Target, propionyl-CoA carboxylase from the FCB group (possibly a single domain): MRYYVTIGERTFEVTLDDEGMAVDGARVQADLRPVPGTPMHHLLLDGQSYLLHAASGRAGEWVLHANGARYDTEVVDERTRAIRALTSSAAGPRGPKPVRAPMPGLVVRLLVEPGQRVEAGQGVAIVEAMKMENELKADAAGVVARVAVAAGQAVEKGAIMIEFEVEAA

Starting minibinder: NPGEGYAIAVFLVARVVLRRYRREAERSGDREALRLLDEVERVGFSLNPSSLEAFRRAARRRLRRLQ

Backbone model:
């Protein structure tokens, strides 16, 4: 199986087969171990040591930390890459999922309006639940299509509060 | 010098592959595979032909049983 790892402007081809692992056609020897008591992993790659931490995001996206630097990366397998290539002319960007109430509560404030552009992680609404204010955030960049609730409105778990436009190809 | 890019790529693919094997073991209810994956996550492993082949074979056999 081939995988494609994108780091900034560079893409690495990683192959995993019966012979082991190769990067851009070059065979590598790798040993991966957790570092006890930490979220880090130690990678020994062809005799060189690396201390790494990765957190996954949306499908195929990873935030990687190495040597004090942060990398925003994407990993896709060859099937997913081929499907994206076949649909690139019609590919819509992934829009944010609808923002839903995570629990019953009271809408305190709406931070966005229909037609407004948002970024991943941008606050879009504040809901009071269990005597605490909870800021709800967009999970990706997109454009607000509809705000389905009003400030002062009671909402139940799973109620749609904000919907986003689905961007056409 | 671009060895860090290779290390990141290797590390991420290893994480993706293990996550895929775990999801397959969970879907099939394979408790033995889940125990082995827990041990690998606790102790670590070498990305050598025998280790990777063992995990791939286990996943492929379980997929065929579901068909």
């Amino acid at each position: 199986m081939r995988y494609y790892v994108t780091i900034g402007e560079r893409t690495f081809e990683v192959t995993l087969d019966d012979e082991g692992m190769a990067v851009d056609g070059a065979r590598v020897q790798a040993d991966l171990r957790p570092v006890p008591g930490t979220p880090m992993h130690h990678l020994l790659l062809d005799g060189q040591s690396y201390l790494l931490h990765a957190a996954s995001g949306r499908a195929g996206e990873w935030v990687l930390h190495a040597n004090g630097a942060r990398y925003d990366t994407e990993v896709v397998d060859e099937r997913t890459r081929a499907i994206r290539a076949l649909t690139s002319s019609a590919a819509g960007p992934r829009g944010p999922k609808p923002v839903r109430a995570p629990m019953p509560g009271l809408v305190v404030r709406l931070l966005v309006e229909p037609g407004q552009r948002v970024e991943a992680g941008q606050g879009v609404a504040i809901v009071e639940a269990m005597k605490m204010e909870n800021e709800l955030k967009a999970d990706a960049a997109g454009v607000v299509a509809r705000v389905a609730v009003a400030a002062g409105q009671a909402v139940e778990k799973g109620a749609i509060m904000i919907e986003f436009e689905v961007e056409a190809a | 010098n671009p060895g860090e890019g290779y290390a990141i790529a290797v590390f991420l693919v290893a994480r993706v592959v293990l996550r895929r094997y775990r999801r397959e073991a969970e879907r099939s209810g394979d408790r033995e595979a889940l125990r082995l994956l827990d041990e690998v996550e606790r102790v670590g492993f070498s990305l050598n032909p025998s280790s990777l082949e063992a995990f791939r074979r286990a996943a492929r056999r379980r997929l065929r049983r579901l068909q």

The site is a largely hydrophobic face formed by the target's strands, including Phe12, Leu32, Tyr50, Trp62, Leu64 and Tyr71. The binder lays its first helix across this face, while a loop runs beside target Ala30 to Leu32.

All structures and effects here are computed, not measured, with each outcome drawn from a comparison of predicted interfaces. Every round makes replacements in the template, the best binder so far, which stays the same unless a change is stated.

## Round 1

What follows from changing glutamate 4 to leucine and proline 49 to valine?

Prediction: The pair is expected to help and enters the template. Binder Leu4 gives up glutamate's hydrogen bond to target Tyr71 but lies against both Tyr50 and Tyr71, whose rings plausibly suit a nonpolar neighbor. Binder Val49 loses proline's contacts with target Glu19 and Gly20.

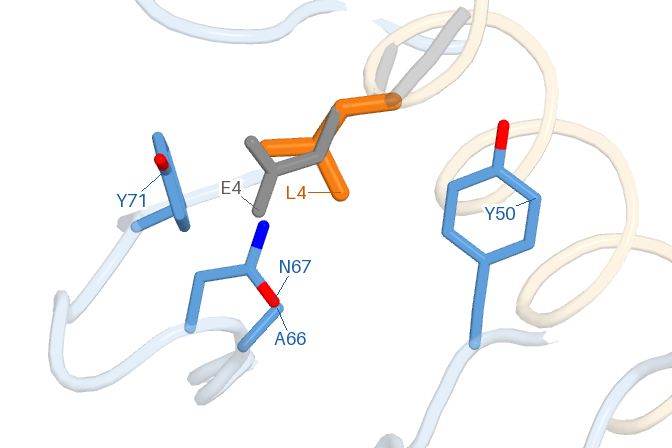
Glutamate 4 to leucine near target Tyr50 and Tyr71, with the old side chain gray, the new one orange and target residues blue. In every panel, a dashed line is a polar contact in that particular model; a bond that most other predictions lack is treated as absent in the text.

## Round 2

How does the binder fare with leucine 4 to valine, alanine 7 to serine, tyrosine 21 to tryptophan and serine 51 to alanine?

Prediction: It ranks lower. The shorter Val4 keeps target Tyr71 but loses Tyr50, where Ser7 now places a polar group. Poorer cover of that ring may explain the drop, since binder positions 21 and 51 make no lasting contact.

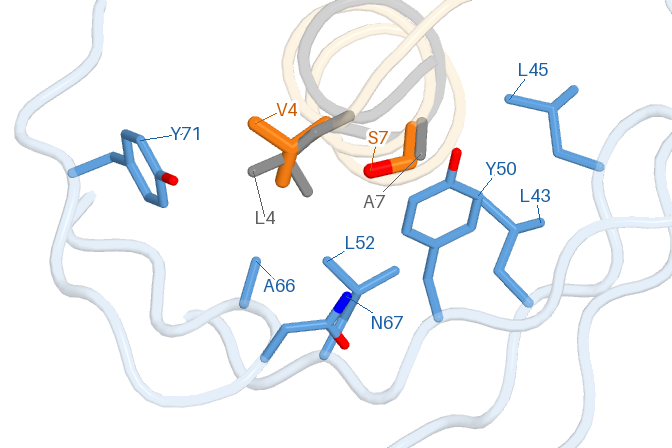
Leucine 4 to valine and alanine 7 to serine, near target Tyr50 and Tyr71.

## Round 3

What comes of glycine 5 to proline, leucine 12 to isoleucine, leucine 47 to proline and serine 50 to alanine?

Prediction: The rank is essentially unchanged. Binder Ile12 keeps leucine's hydrophobic contacts and adds target Leu64, while Pro5 settles against target Phe12. These gains may offset the hydrogen bonds that binder positions 47 and 50 lose to target Ala30 and Asp18.

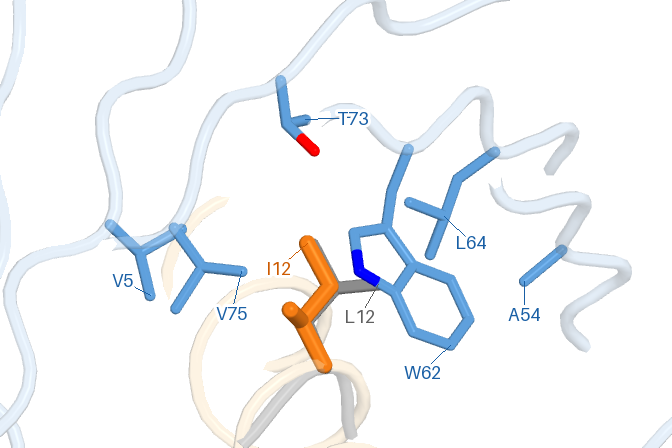
Leucine 12 to isoleucine, near target Trp62, Leu64, Thr73 and Val75.

## Round 4

What about leucine 12 to lysine, valine 13 to alanine, arginine 19 to glutamine and phenylalanine 45 to leucine?

Prediction: The effect is strongly negative, and the binder cannot be placed reliably. Binder Leu12 previously met target Trp62 and Val75, and Val13 met Tyr3 and Val14. Putting a charge in one nonpolar spot and shrinking its neighbor could be costly, though neither is tested alone.

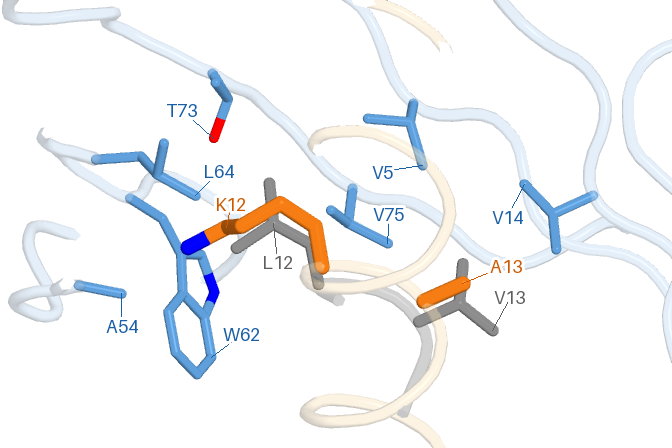
Leucine 12 to lysine and valine 13 to alanine, near target Val14, Trp62 and Val75.

## Round 5

What happens with glycine 3 to tryptophan, isoleucine 8 to tyrosine, phenylalanine 11 to methionine and arginine 19 to leucine?

Prediction: The set is expected to hurt badly. Binder Tyr8 reaches more residues, but Met11 loses the ring's contacts with target Ala54 and Leu64. Hydrogen bonds from binder positions 3 and 19 to target Tyr50 and Ser56 also vanish.

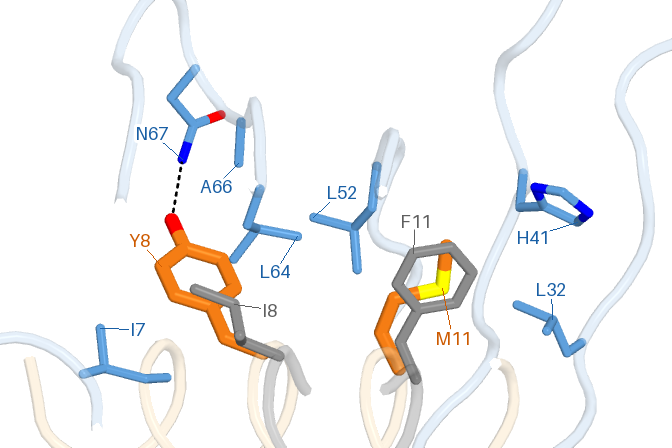
Phenylalanine 11 to methionine and isoleucine 8 to tyrosine, near target Leu32, Leu52 and Leu64.

## Round 6

How do glycine 5 to isoleucine, tyrosine 6 to alanine, serine 50 to glycine and serine 51 to asparagine perform?

Prediction: They rank far lower. Binder Ala6 cannot reach target Phe12 and Val23 as tyrosine does. That loss may outweigh Ile5's closer contact with target Ile7 and Phe12, and Asn51's hydrogen bond to target Asp18.

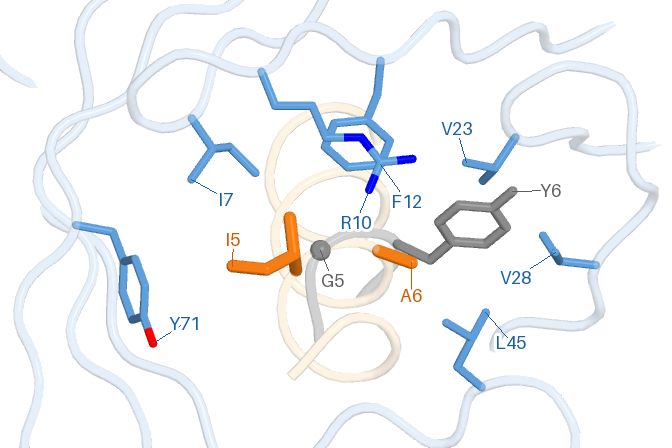
Tyrosine 6 to alanine and glycine 5 to isoleucine, near target Ile7, Phe12 and Val23.

## Round 7

Do tyrosine 6 to phenylalanine and alanine 14 to isoleucine make a difference?

Prediction: The effect is about neutral. Binder Phe6 retains target Phe12 and Val23, suggesting that the hydroxyl is dispensable. Ile14 gains contact with target Leu32, while binder Leu47 loses it.

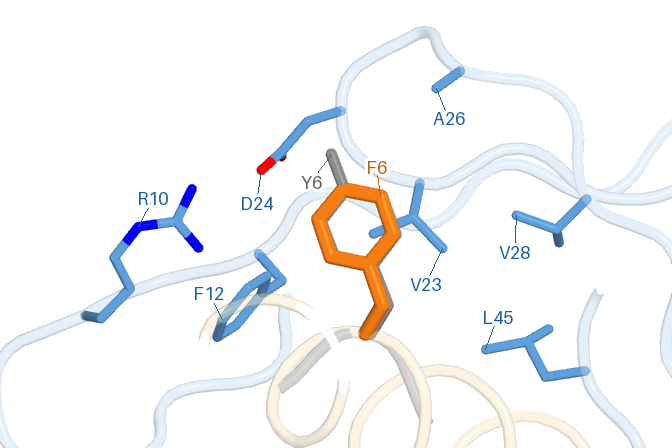
Tyrosine 6 to phenylalanine, near target Phe12 and Val23.

## Round 8

What results from tyrosine 6 to leucine, arginine 19 to leucine, glycine 44 to leucine and serine 50 to lysine?

Prediction: The combination is predicted to weaken binding greatly. Binder Leu6 trades target Phe12 for Leu45. Neither Leu19 nor Lys50 keeps its predecessor's hydrogen bond, to target Ser56 and Asp18 respectively, so several losses may contribute.

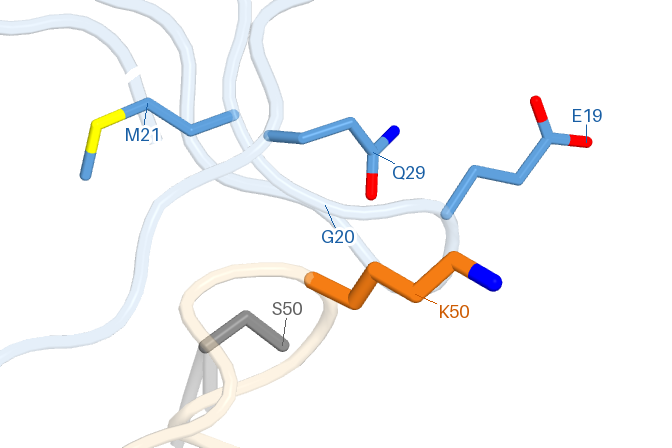
Serine 50 to lysine near target Glu19, Gly20 and Met21, with the old binder laid onto the new pose.

## Round 9

Where do glycine 3 to phenylalanine and leucine 12 to glutamine leave the design?

Prediction: It is far inferior by the score. Binder Phe3 loses glycine's backbone hydrogen bond to target Tyr50. Gln12 forms one with target Thr73 but leaves Trp62, and its amide probably suits this greasy patch poorly.

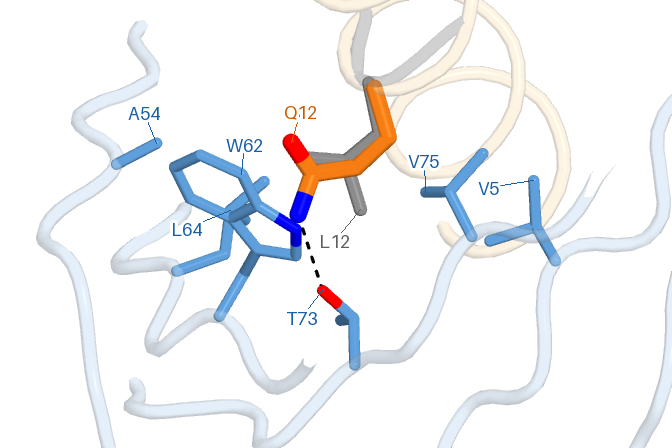
Leucine 12 to glutamine, near target Trp62, Thr73 and Val75.

## Round 10

What is the effect of alanine 9 to serine, serine 46 to histidine, leucine 47 to phenylalanine and valine 49 to alanine?

Prediction: The rank holds roughly steady. Binder Ser9, still small, keeps target Val5 and Phe12. The loop exchanges contacts: Phe47 leaves target Ala30 and Leu32 for Met21, and Ala49 gains a backbone hydrogen bond to target Asp17.

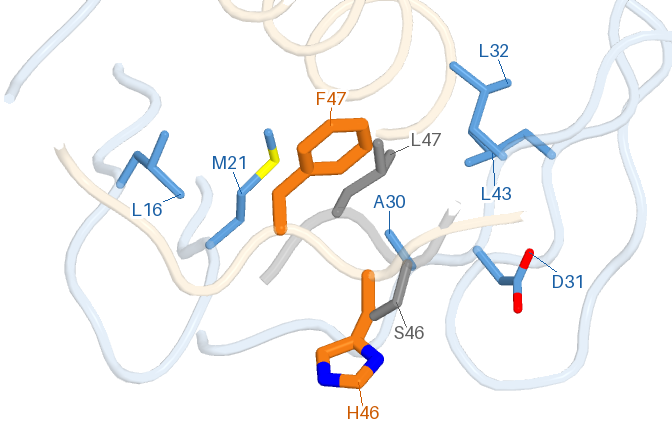
Leucine 47 to phenylalanine and serine 46 to histidine, near target Met21, Ala30 and Leu32.

## Round 11

What about tyrosine 6 to arginine, tyrosine 21 to phenylalanine, phenylalanine 45 to tryptophan and asparagine 48 to phenylalanine?

Prediction: The effect is positive, and all four join the template. Binder Arg6 loses target Val23 but keeps Phe12, and its charged tip forms a salt bridge with Asp46. Phe48 trades target Gly20 and Gln29 for nonpolar Met21, while Trp45 preserves the backbone hydrogen bond to target Leu32. The salt bridge and the Met21 contact could each contribute.

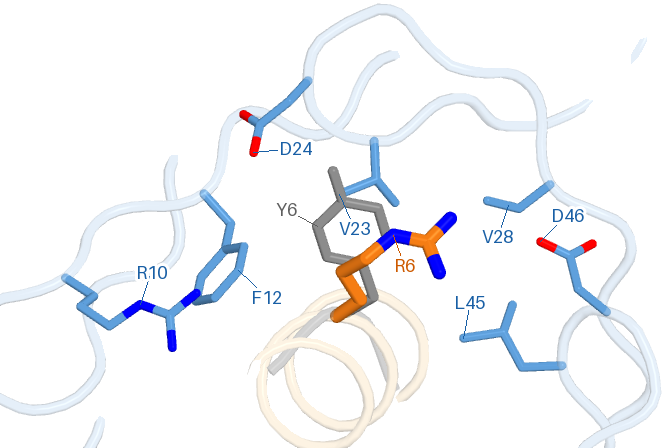
Tyrosine 6 to arginine, near target Phe12 and Asp46.

## Round 12

How do glycine 3 to phenylalanine, alanine 7 to tryptophan, arginine 20 to leucine and serine 46 to valine fare?

Prediction: They are expected to hurt considerably. Binder Trp7 spreads from target Tyr50 to Leu52, Leu64, Ala66 and Tyr71, but binder Leu4 loses both tyrosines, suggesting that the large ring displaces it. Leu20 also forfeits arginine's hydrogen bond to target Tyr3.

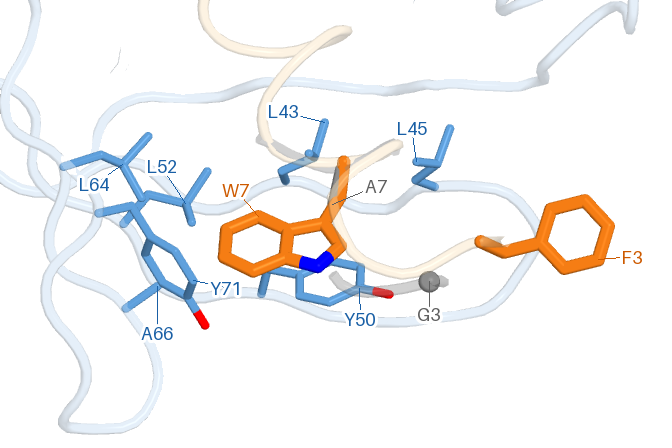
Alanine 7 to tryptophan and glycine 3 to phenylalanine, near target Tyr50 and Tyr71.

## Round 13

What follows from alanine 14 to phenylalanine and phenylalanine 48 to leucine?

Prediction: The pair is inferior by the score. Binder Phe14 gains a firmer contact with target Leu32, but Leu48 loses target Met21 and only grazes Leu16. The loop's backbone hydrogen bond to target Arg33 also goes, hinting at a less secure loop.

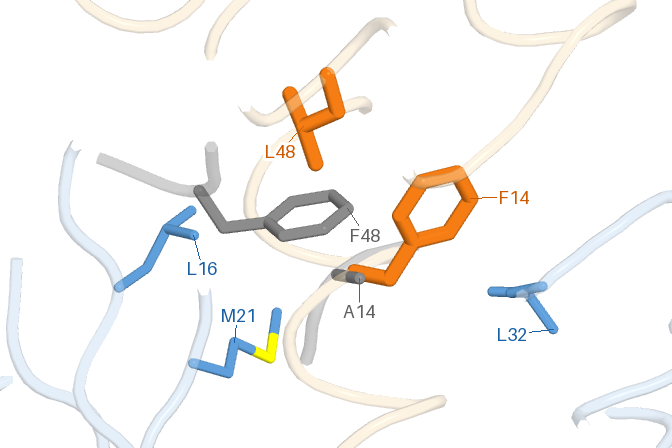
Phenylalanine 48 to leucine and alanine 14 to phenylalanine near target Met21 and Leu32, with the old binder laid onto the new pose.

## Round 14

What do glycine 5 to proline and glutamate 26 to arginine bring?

Prediction: The effect is negative. Binder Pro5 again meets target Phe12, and position 26 stays clear of the target. Binder Glu53 now approaches the like-charged target Asp18, but the contacts offer no clear cause.

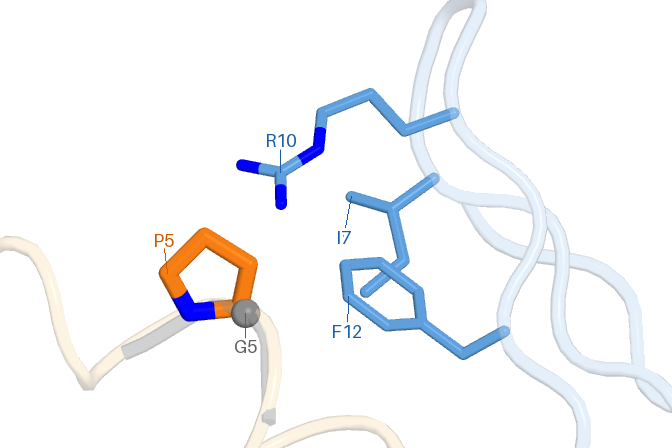
Glycine 5 to proline, near target Ile7 and Phe12.

## Round 15

How about valine 13 to phenylalanine and arginine 57 to lysine?

Prediction: The design ranks lower. Binder Phe13 keeps target Tyr3 and Val14 and adds Leu16 and Met21, while binder Val17 loses Leu16. With position 57 making no lasting contact, crowding by the ring is a possible explanation.

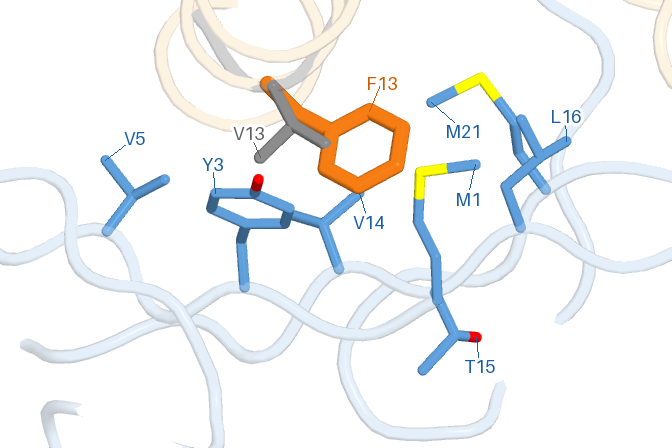
Valine 13 to phenylalanine, near target Tyr3, Val14, Leu16 and Met21.

## Round 16

What comes of arginine 6 to leucine and serine 46 to phenylalanine?

Prediction: They are predicted to weaken binding sharply. Binder Leu6 touches target Val23 and Leu45 but loses Phe12 and the Asp46 salt bridge, a likely cost. Binder Phe46 shifts from target Asp31 to Leu32.

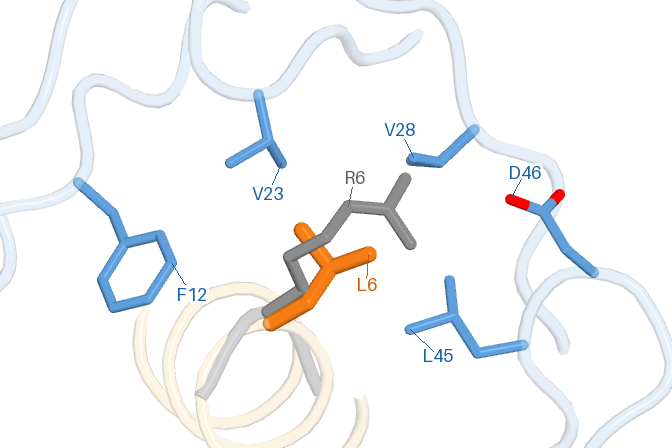
Arginine 6 to leucine, near target Phe12, Leu45 and Asp46.

## Round 17

What happens with phenylalanine 11 to leucine and leucine 12 to phenylalanine?

Prediction: The swap ranks much lower and yields no trustworthy placement. In the template, binder Phe11 spans target Leu32, His41, Leu52, Ala54 and Leu64, while Leu12 rests against Trp62, Thr73 and Val75. Composition is unchanged, so shape probably matters here.

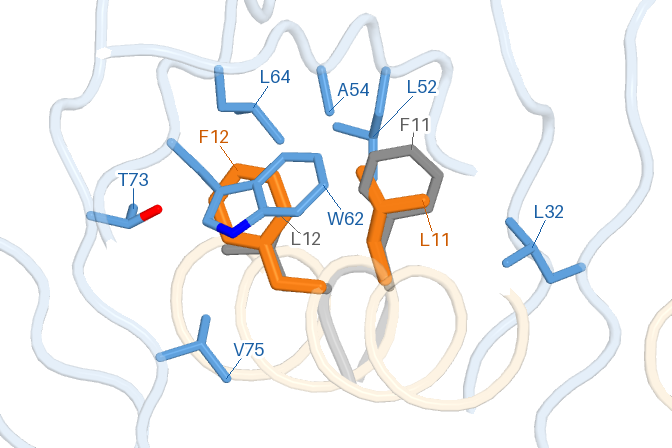
Phenylalanine 11 to leucine and leucine 12 to phenylalanine, near target Leu52, Trp62 and Leu64.

## What the predictions favor

The best design comes from round 11 and carries the replacements of round 1. It ranks far above the start, with a confidently predicted interface.

Final sequence: NPGLGRAIAVFLVARVVLRRFRREAERSGDREALRLLDEVERVGWSLFVSSLEAFRRAARRRLRRLQ

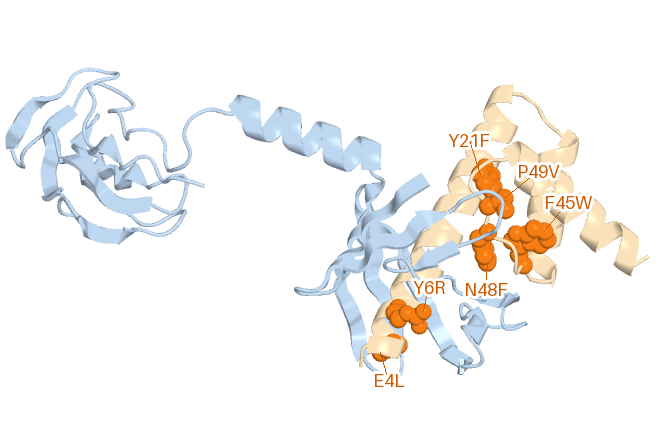
The final complex, with the target pale blue, the binder pale orange and side chains that differ from the start as orange spheres.

Because replacements come in groups, each preference is an inference. The predictions favor a hydrophobic first helix fitted closely to the target's strands: leucine at 4 against target Tyr50 and Tyr71, isoleucine at 8, phenylalanine at 11, leucine or isoleucine at 12 beside target Trp62, and valine at 13.

At the edges, they favor a residue at 6 that reaches target Phe12, with arginine also pairing with Asp46. Arginines at 19 and 20 supply hydrogen bonds to target Ser56 and Tyr3. The binder's loop tolerates more variety, and the best version keeps a backbone bond from position 45 to target Leu32 and sets Phe48 against target Met21.

The predictions disfavor bulky rings at binder positions 3, 7, 12 and 13, polar side chains at 12, alanine or leucine at 6, and loss of Phe11 or Arg19. A larger side chain that touches more of the target does not reliably rank higher.